Interviewer: The starting design is a 66-residue minibinder against a DUF3168 domain-containing protein.

Target: MDPQQELFTELLLNLRNKGYDVYDTFLPPEDTPYPFIYLADSQQTDDPNKSAVFGSVYQTIHVWHNNPKQRGALSGILLDIKRVCYGLEHTENFAWDVRNMNQRILPDNTTKIPLLHGLLELEFKFS

Starting binder: SAAEARKRRILSWFEEMAGVIRDSGILTREQKRELIERVAAKVRAQLREEGFDTEELERLLREYLQ

Here is the predicted structure of the unmutated complex.
């Protein structure tokens, strides 16, 4: 049983079930349609306990949107992602709780079209 | 050229991801280093697969790991 894999699978499935394009490749294809969600590599820290196995998985979730005038649409996507994250209380082998969350919205100057880049940095504690 | 544009896109992806990790408000310094190195490893593999040298990636990596 692998907390990182269970969390990743549940996030991917729940976000796709909401109708979002969700990618996990390190470099989305250049012609990927907007908006899309990208699940970055996560990092697990274990906090060994004599009576239980627990720890945290740190997951960053990215969203790109192709029109700065549609900032409200990006905010709606970020809210949906947060609802999935906070609502994810159990996977097959673990219980989950969001211990920490940080949201940033950045301009993306790396493309020829104006983009908004939203991101959520989350610490998911497992037990 | 198309090749130069492609190489630049791959390197820009590294810079964007490494920058996001570097500026994280929730990761420890050691977690940041590990994740930046993982991004670099994937970018390195992609550059090599597409026939590009990795010299600029290694320079950038050093800057982000300071």
């Amino acid at each position: 049983m692998d907390p990182q894999q269970e969390l990743f699978t549940e996030l991917l499935l729940n976000l796709r079930n909401k109708g979002y394009d969700v990618y996990d490749t390190f470099l989305p294809p250049e012609d990927t349609p907007y908006p899309f969600i990208y699940l970055a590599d996560s990092q697990q820290t274990d906090d060994p306990n004599k009576s239980a196995v627990f720890g945290s998985v740190y997951q960053t979730i990215h969203v790109w949107h192709n029109n700065p005038k549609q900032r409200g649409a990006l905010s709606g996507i970020l809210l949906d992602i947060k609802r999935v994250c906070y609502g994810l209380e159990h996977t097959e082998n673990f219980a989950w709780d969001v211990r920490n969350m940080n949201q940033r919205i950045l301009p993306d100057n790396t493309t020829k079209i104006p983009l908004l880049h939203g991101l959520l940095e989350l610490e998911f504690k497992f037990s | 050229s198309a090749a130069e544009a492609r190489k630049r896109r791959i390197l820009s992806w590294f810079e964007e991801m490494a920058g996001v990790i570097r500026d994280s408000g929730i990761l420890t310094r050691e977690q940041k280093r590990e994740l930046i190195e993982r991004v670099a490893a994937k970018v390195r593999a992609q550059l090599r697969e597409e026939g590009f040298d990795t010299e600029e990636l290694e320079r950038l990596l050093r800057e982000y790991l300071q």

How does it sit?

Designer: Every structure and outcome here is predicted, and none is measured. The binder's first helix lays Trp13, Met17 and Val20 across the target's strands and an adjoining loop. A binder loop sets Ile26 against the strands, and the second helix runs past target Gln43, Asp41 and Phe26. This is our template, meaning the best design so far.

Interviewer: Binder Gln31, in the second helix, hydrogen-bonds to target Gln43 and rests against Tyr58. What does asparagine in its place do to binding?

Designer: It weakens predicted binding. Asparagine keeps the hydrogen bond but loses target Tyr58, probably because it is one carbon shorter.

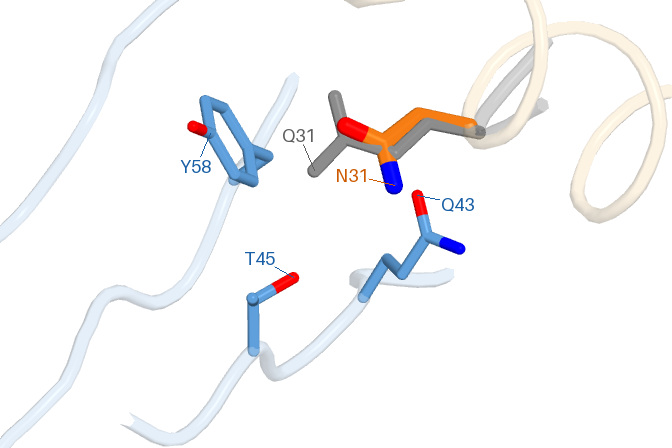
Asparagine in place of Gln31, with the old side chain gray, the new one orange, and target Gln43, Thr45 and Tyr58 blue. These views use one predicted model apiece and draw its polar contacts as dashes; the text follows the consensus of the predictions, so the two can differ.

Interviewer: Binder Met17 lies against target His62 and Trp64. What happens if I put isoleucine there?

Designer: Predicted binding decreases. Isoleucine touches target Tyr38 instead, suggesting that those two rings need methionine's long, flexible reach.

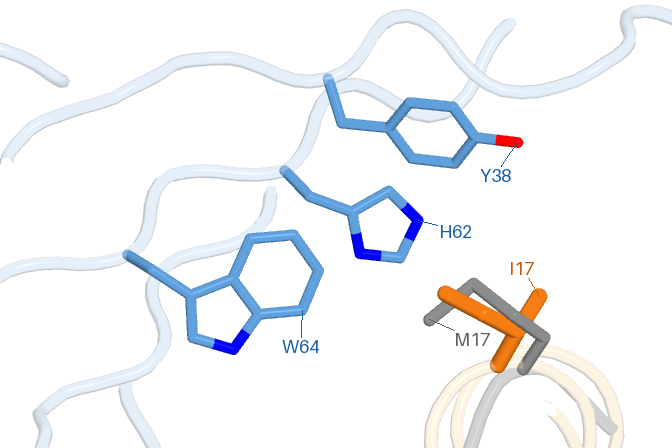
Isoleucine in place of Met17, with target Tyr38, His62 and Trp64.

Interviewer: Binder Arg62, in the third helix, makes no lasting target contact. Does alanine there damage the interface?

Designer: No, binding is expected to hold. Alanine makes no contact either, so the position seems to lie outside the interface. The template keeps arginine.

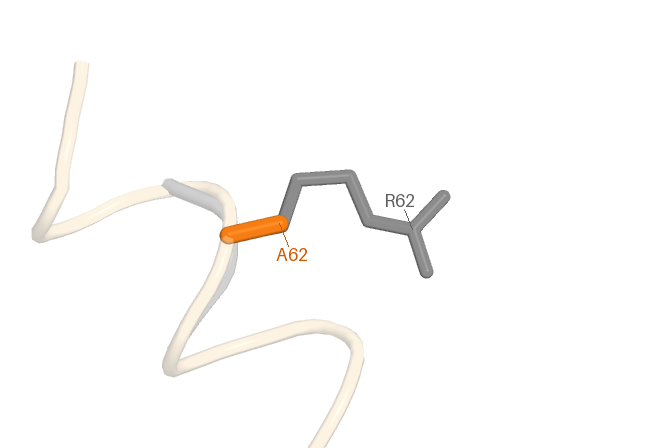
Alanine in place of Arg62, with no target residue near enough to draw.

Interviewer: Tell me what histidines in place of both Met17 and Glu34 do to affinity. The methionine touches those two rings, and the glutamate, in the second helix, hydrogen-bonds to target Gln43.

Designer: They lower predicted affinity sharply. His17 shifts to target Tyr38, His34 touches Gln43 without the bond, and hydrogen bonds to target Pro28 and Glu121 disappear. Leaving the rings may hurt again, though the two mutations can't be separated.

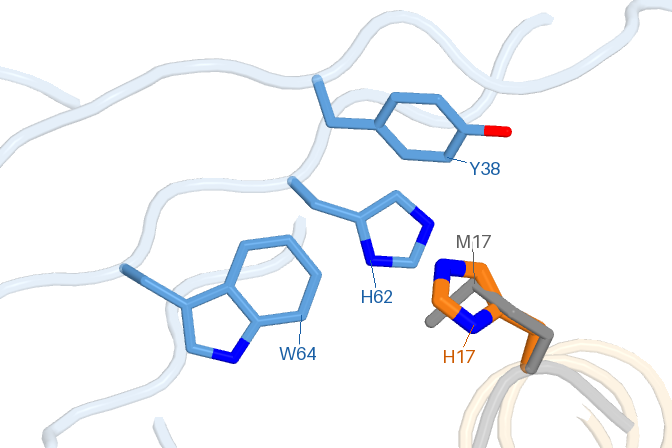
Histidine in place of Met17, with target Tyr38, His62 and Trp64.

Interviewer: Binder Glu16 hydrogen-bonds to target His117, near the like-charged Asp108. With phenylalanine there, and glycine in place of Gln31 beside target Gln43 and Tyr58, does the mutant retain, exceed or fall short of the template's binding?

Designer: It falls short in the prediction. Phenylalanine meets target Trp64 and His117, but binder Met17 loses Trp64, and glycine only grazes Gln43. Either loss could be responsible.

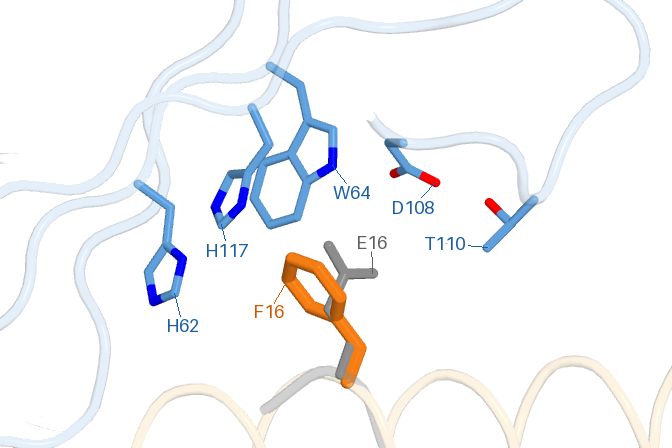
Phenylalanine in place of Glu16, with target Trp64, Asp108 and His117.

Interviewer: Binder Val20 nestles against target His62 and Leu119, while binder Arg38 hydrogen-bonds to the backbone of target Ser42. What do tyrosine in place of Val20 and phenylalanine in place of Arg38 do?

Designer: They greatly weaken modelled binding, and no reliable pose emerges. Tyrosine may be too bulky, and phenylalanine's side chain cannot make arginine's bond.

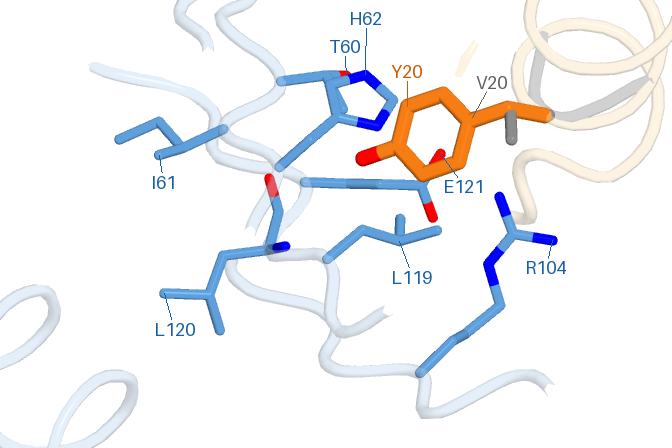
Tyrosine in place of Val20, overlaid on the template's pose, with target His62, Arg104 and Leu119.

Interviewer: Suppose I introduce glutamate in place of Gln31, against target Gln43 and Tyr58. What happens?

Designer: Computed binding decreases. Glutamate leaves both for a hydrogen bond to target Thr45, and the binder's backbone loses bonds to target Arg104 and Glu121. The neutral amide seems to matter as well as the length.

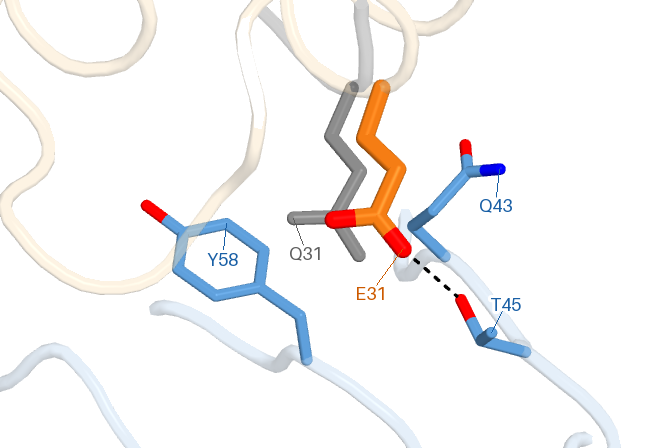
Glutamate in place of Gln31, with target Gln43, Thr45 and Tyr58.

Interviewer: In the binder's loop, Gly25 bonds through its backbone to target Glu121. Does serine there damage the interface, together with arginine in place of Glu34, the partner of target Gln43?

Designer: No, binding is predicted to hold. Serine hydrogen-bonds to target Asn102 instead, and arginine only brushes Gln43. Gains may offset losses, and neither mutation is kept.

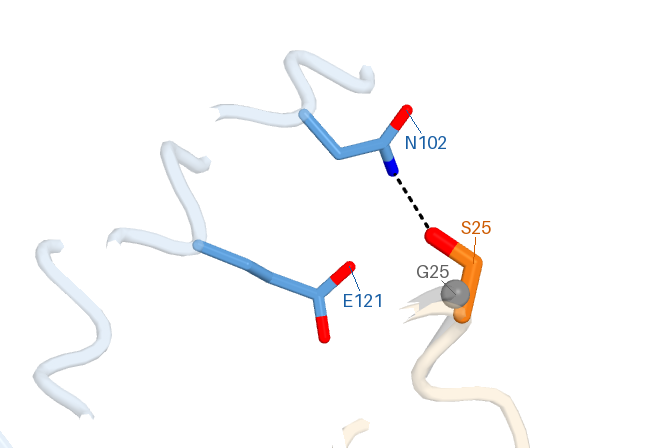
Serine in place of Gly25, with target Asn102 and Glu121.

Interviewer: Binder Ala5 has no stable contact, and Gln46, in the second helix, leans on target Phe26. Tell me what arginine in place of Ala5 and leucine in place of Gln46 do to affinity.

Designer: They raise predicted affinity, and both enter the template. Leucine meets target Leu27, and binder Val39 now reaches target Phe26, although binder Trp13 loses its hydrogen bond to that residue's backbone. Arg5 finds no steady partner. Better hydrophobic packing is a plausible reason, but neither mutation appears alone.

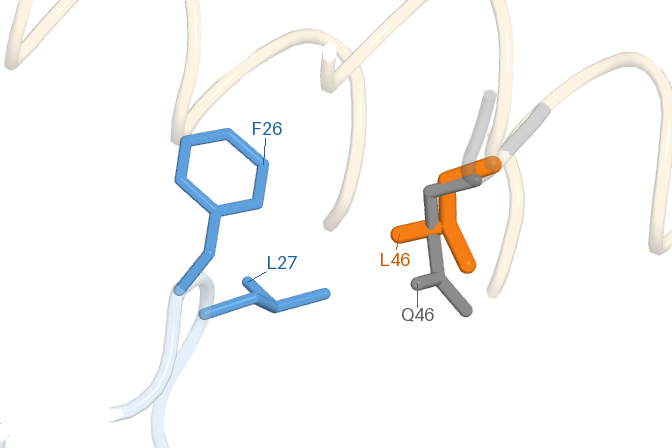
Leucine in place of Gln46, with target Phe26 and Leu27.

Interviewer: Binder Lys42 lies along target Phe26 and forms a salt bridge with Asp41. Does the isoleucine mutant match, exceed or fall short of the new template?

Designer: It is predicted to fall far short, with no dependable placement on the target. Lysine probably serves twice, offering carbons to the ring and charge to the acid, whereas isoleucine has no charge.

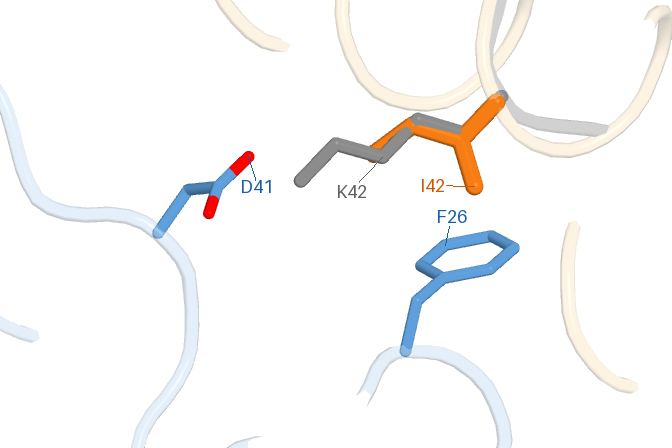
Isoleucine in place of Lys42, overlaid on the template's pose, with target Phe26 and Asp41.

Interviewer: What does aspartate in place of Glu16, which bonds to target His117, do to binding?

Designer: Nothing notable; modelled binding holds steady. Aspartate loses His117 and sits near target Asp108, so that bond looks dispensable. The template keeps glutamate.

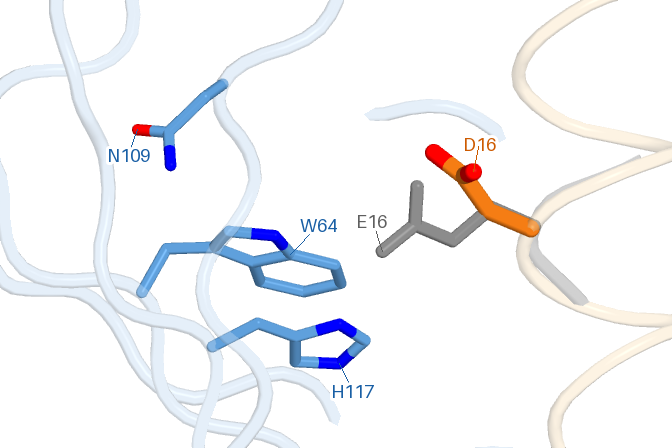
Aspartate in place of Glu16, with target Trp64, Asn109 and His117.

Interviewer: Binder Arg38 bonds to target Ser42, and binder Lys42 touches target Phe26 and Asp41. What happens with tyrosine in place of Arg38 and leucine in place of Lys42?

Designer: Predicted binding drops steeply, and the pose is uncertain. Removing both positive charges near target Asp41 is a likely cause.

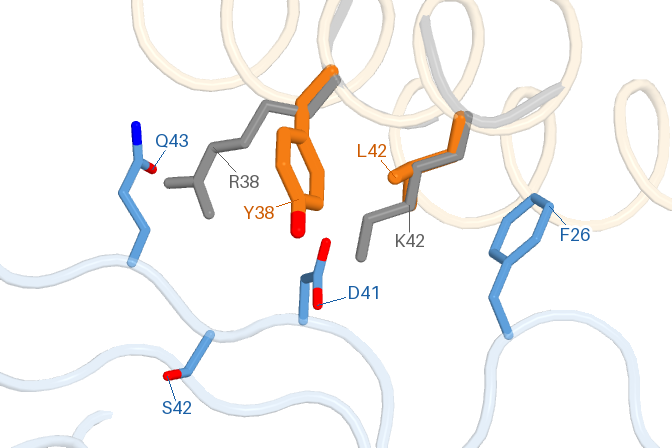
Tyrosine and leucine in place of Arg38 and Lys42, overlaid on the template's pose, with target Phe26, Asp41 and Ser42.

Interviewer: Ser24, in the binder's loop, hydrogen-bonds to target Glu121. Does asparagine there damage the interface?

Designer: No, it is expected to benefit binding, and it joins the template. Asparagine rests against Glu121 without the bond, while binder Ile26 gains target Met101. The loop may settle more snugly, though the contacts don't fully explain the gain.

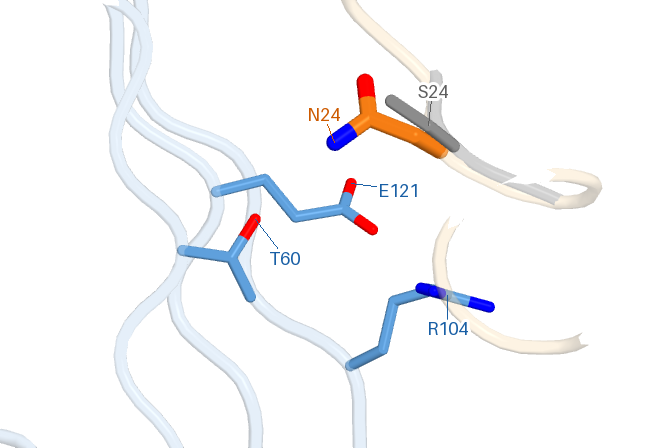
Asparagine in place of Ser24, with target Thr60, Arg104 and Glu121.

Interviewer: Binder Gln31 still touches target Gln43 and Tyr58, and binder Arg38 now has a salt bridge to target Asp41 besides its Ser42 bond. Tell me what asparagine in place of Gln31 and tyrosine in place of Arg38 do to affinity.

Designer: They lower computed affinity greatly, leaving no trustworthy pose. Asparagine was already unfavorable alone, and losing the salt bridge probably adds to the cost.

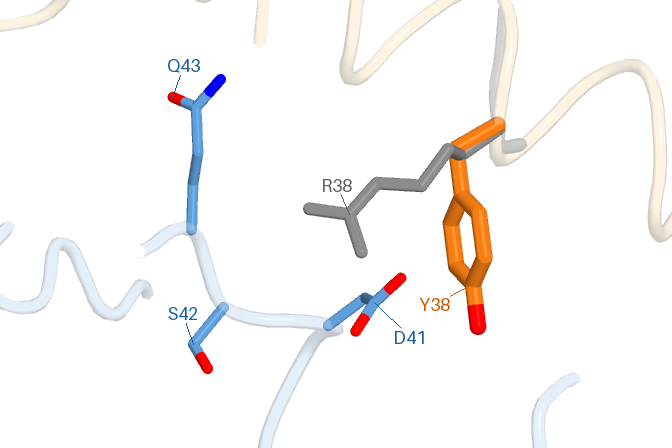
Tyrosine in place of Arg38, overlaid on the template's pose, with target Asp41, Ser42 and Gln43.

Interviewer: The binder's own Leu27, in its loop, touches target Tyr58. With tyrosine there and alanine in place of Arg38, the partner of target Asp41 and Ser42, does binding match, exceed or fall short of the template's?

Designer: It falls far short in the prediction. Tyrosine keeps Tyr58 and adds a hydrogen bond to target Thr60, but alanine holds nothing, and binder Ile26 loses target Met101. Every mutant lacking Arg38 has fared badly, though always with a second mutation.

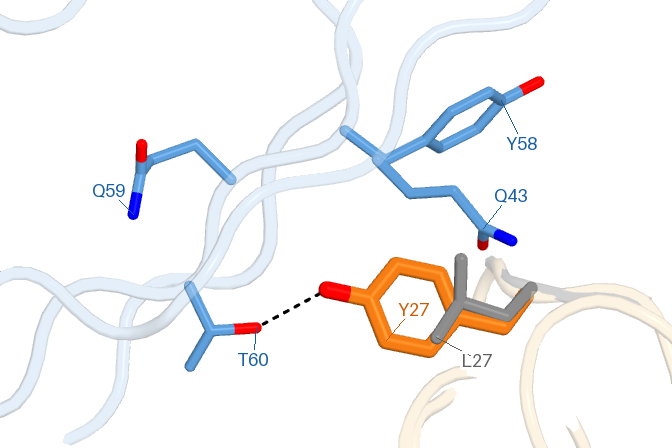
Tyrosine in place of binder Leu27, with target Gln43, Tyr58 and Thr60.

Interviewer: Binder Asn24 rests against target Glu121. What does aspartate in its place do?

Designer: It severely weakens predicted binding, and the binder can't be placed with confidence. The shape hardly changes, so repulsion between the two acids is the likely reason.

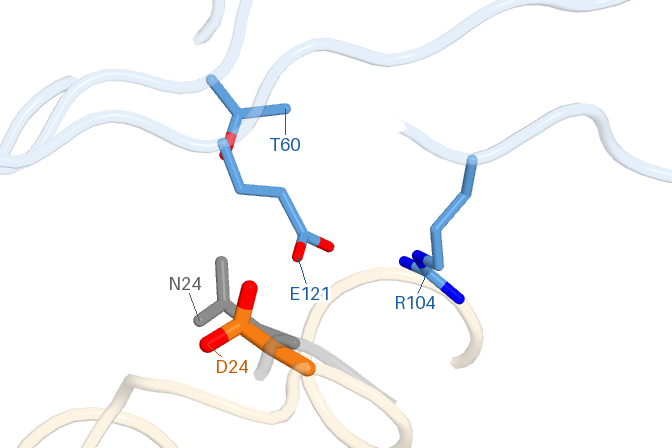
Aspartate in place of Asn24, overlaid on the template's pose, with target Thr60, Arg104 and Glu121.

Interviewer: Binder Ile26 sits among target Tyr58, Asn100, Met101, Asn102, Glu121 and Leu122. What happens if I introduce lysine?

Designer: Modelled binding decreases sharply. Lysine keeps only Tyr58, and binder Gly25 loses its bond to target Glu121. This niche apparently suits a compact hydrophobic side chain better than a long, charged one.

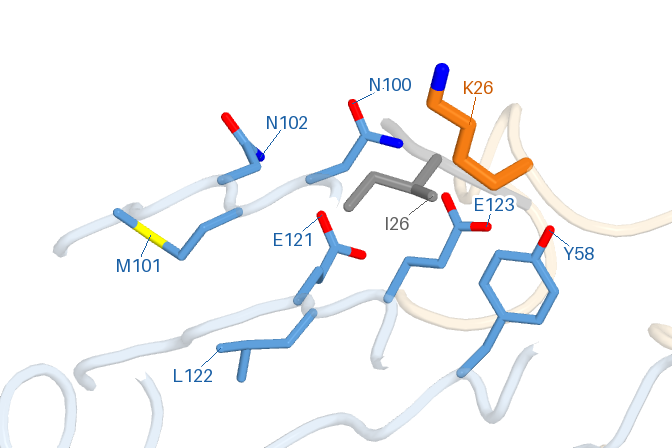
Lysine in place of Ile26, with target Tyr58, Asn100, Met101, Glu121 and Leu122.

Interviewer: Which design comes out best?

Designer: The one with arginine in place of Ala5, asparagine in place of Ser24 and leucine in place of Gln46. It is predicted to bind better than the start, with a confidently modelled interface.

Final binder: SAAERRKRRILSWFEEMAGVIRDNGILTREQKRELIERVAAKVRALLREEGFDTEELERLLREYLQ

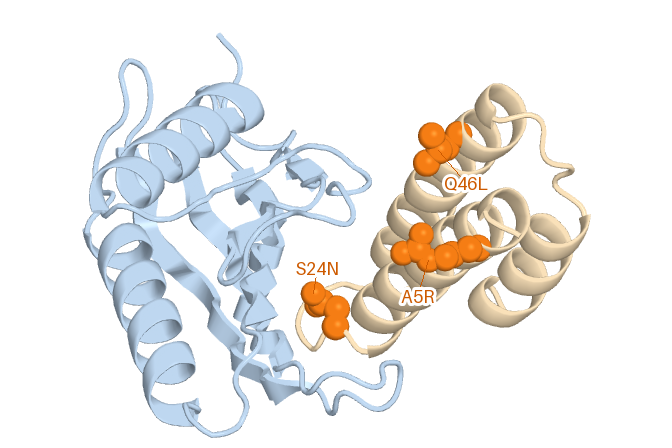
The final complex, with the target pale blue, the binder pale orange and the side chains that differ from the start as orange spheres.

Interviewer: So what does this target want from a binder?

Designer: The predictions favor a hydrophobic first helix, with flexible Met17 against target His62 and Trp64, flanked by Val20 and Trp13, the latter never varied. In the binder's loop, they favor neutral asparagine at 24 and isoleucine at 26. In the second helix, they favor glutamine at 31, lysine at 42 and probably arginine at 38 beside target Asp41, with leucine at 46 a likely help against target Leu27. Binder positions 16 and 62 tolerate at least some change.

They argue against an acid at 24 or 31, a shorter side chain at 31, isoleucine or possibly histidine at 17, lysine at 26, and removing positive charge near target Asp41.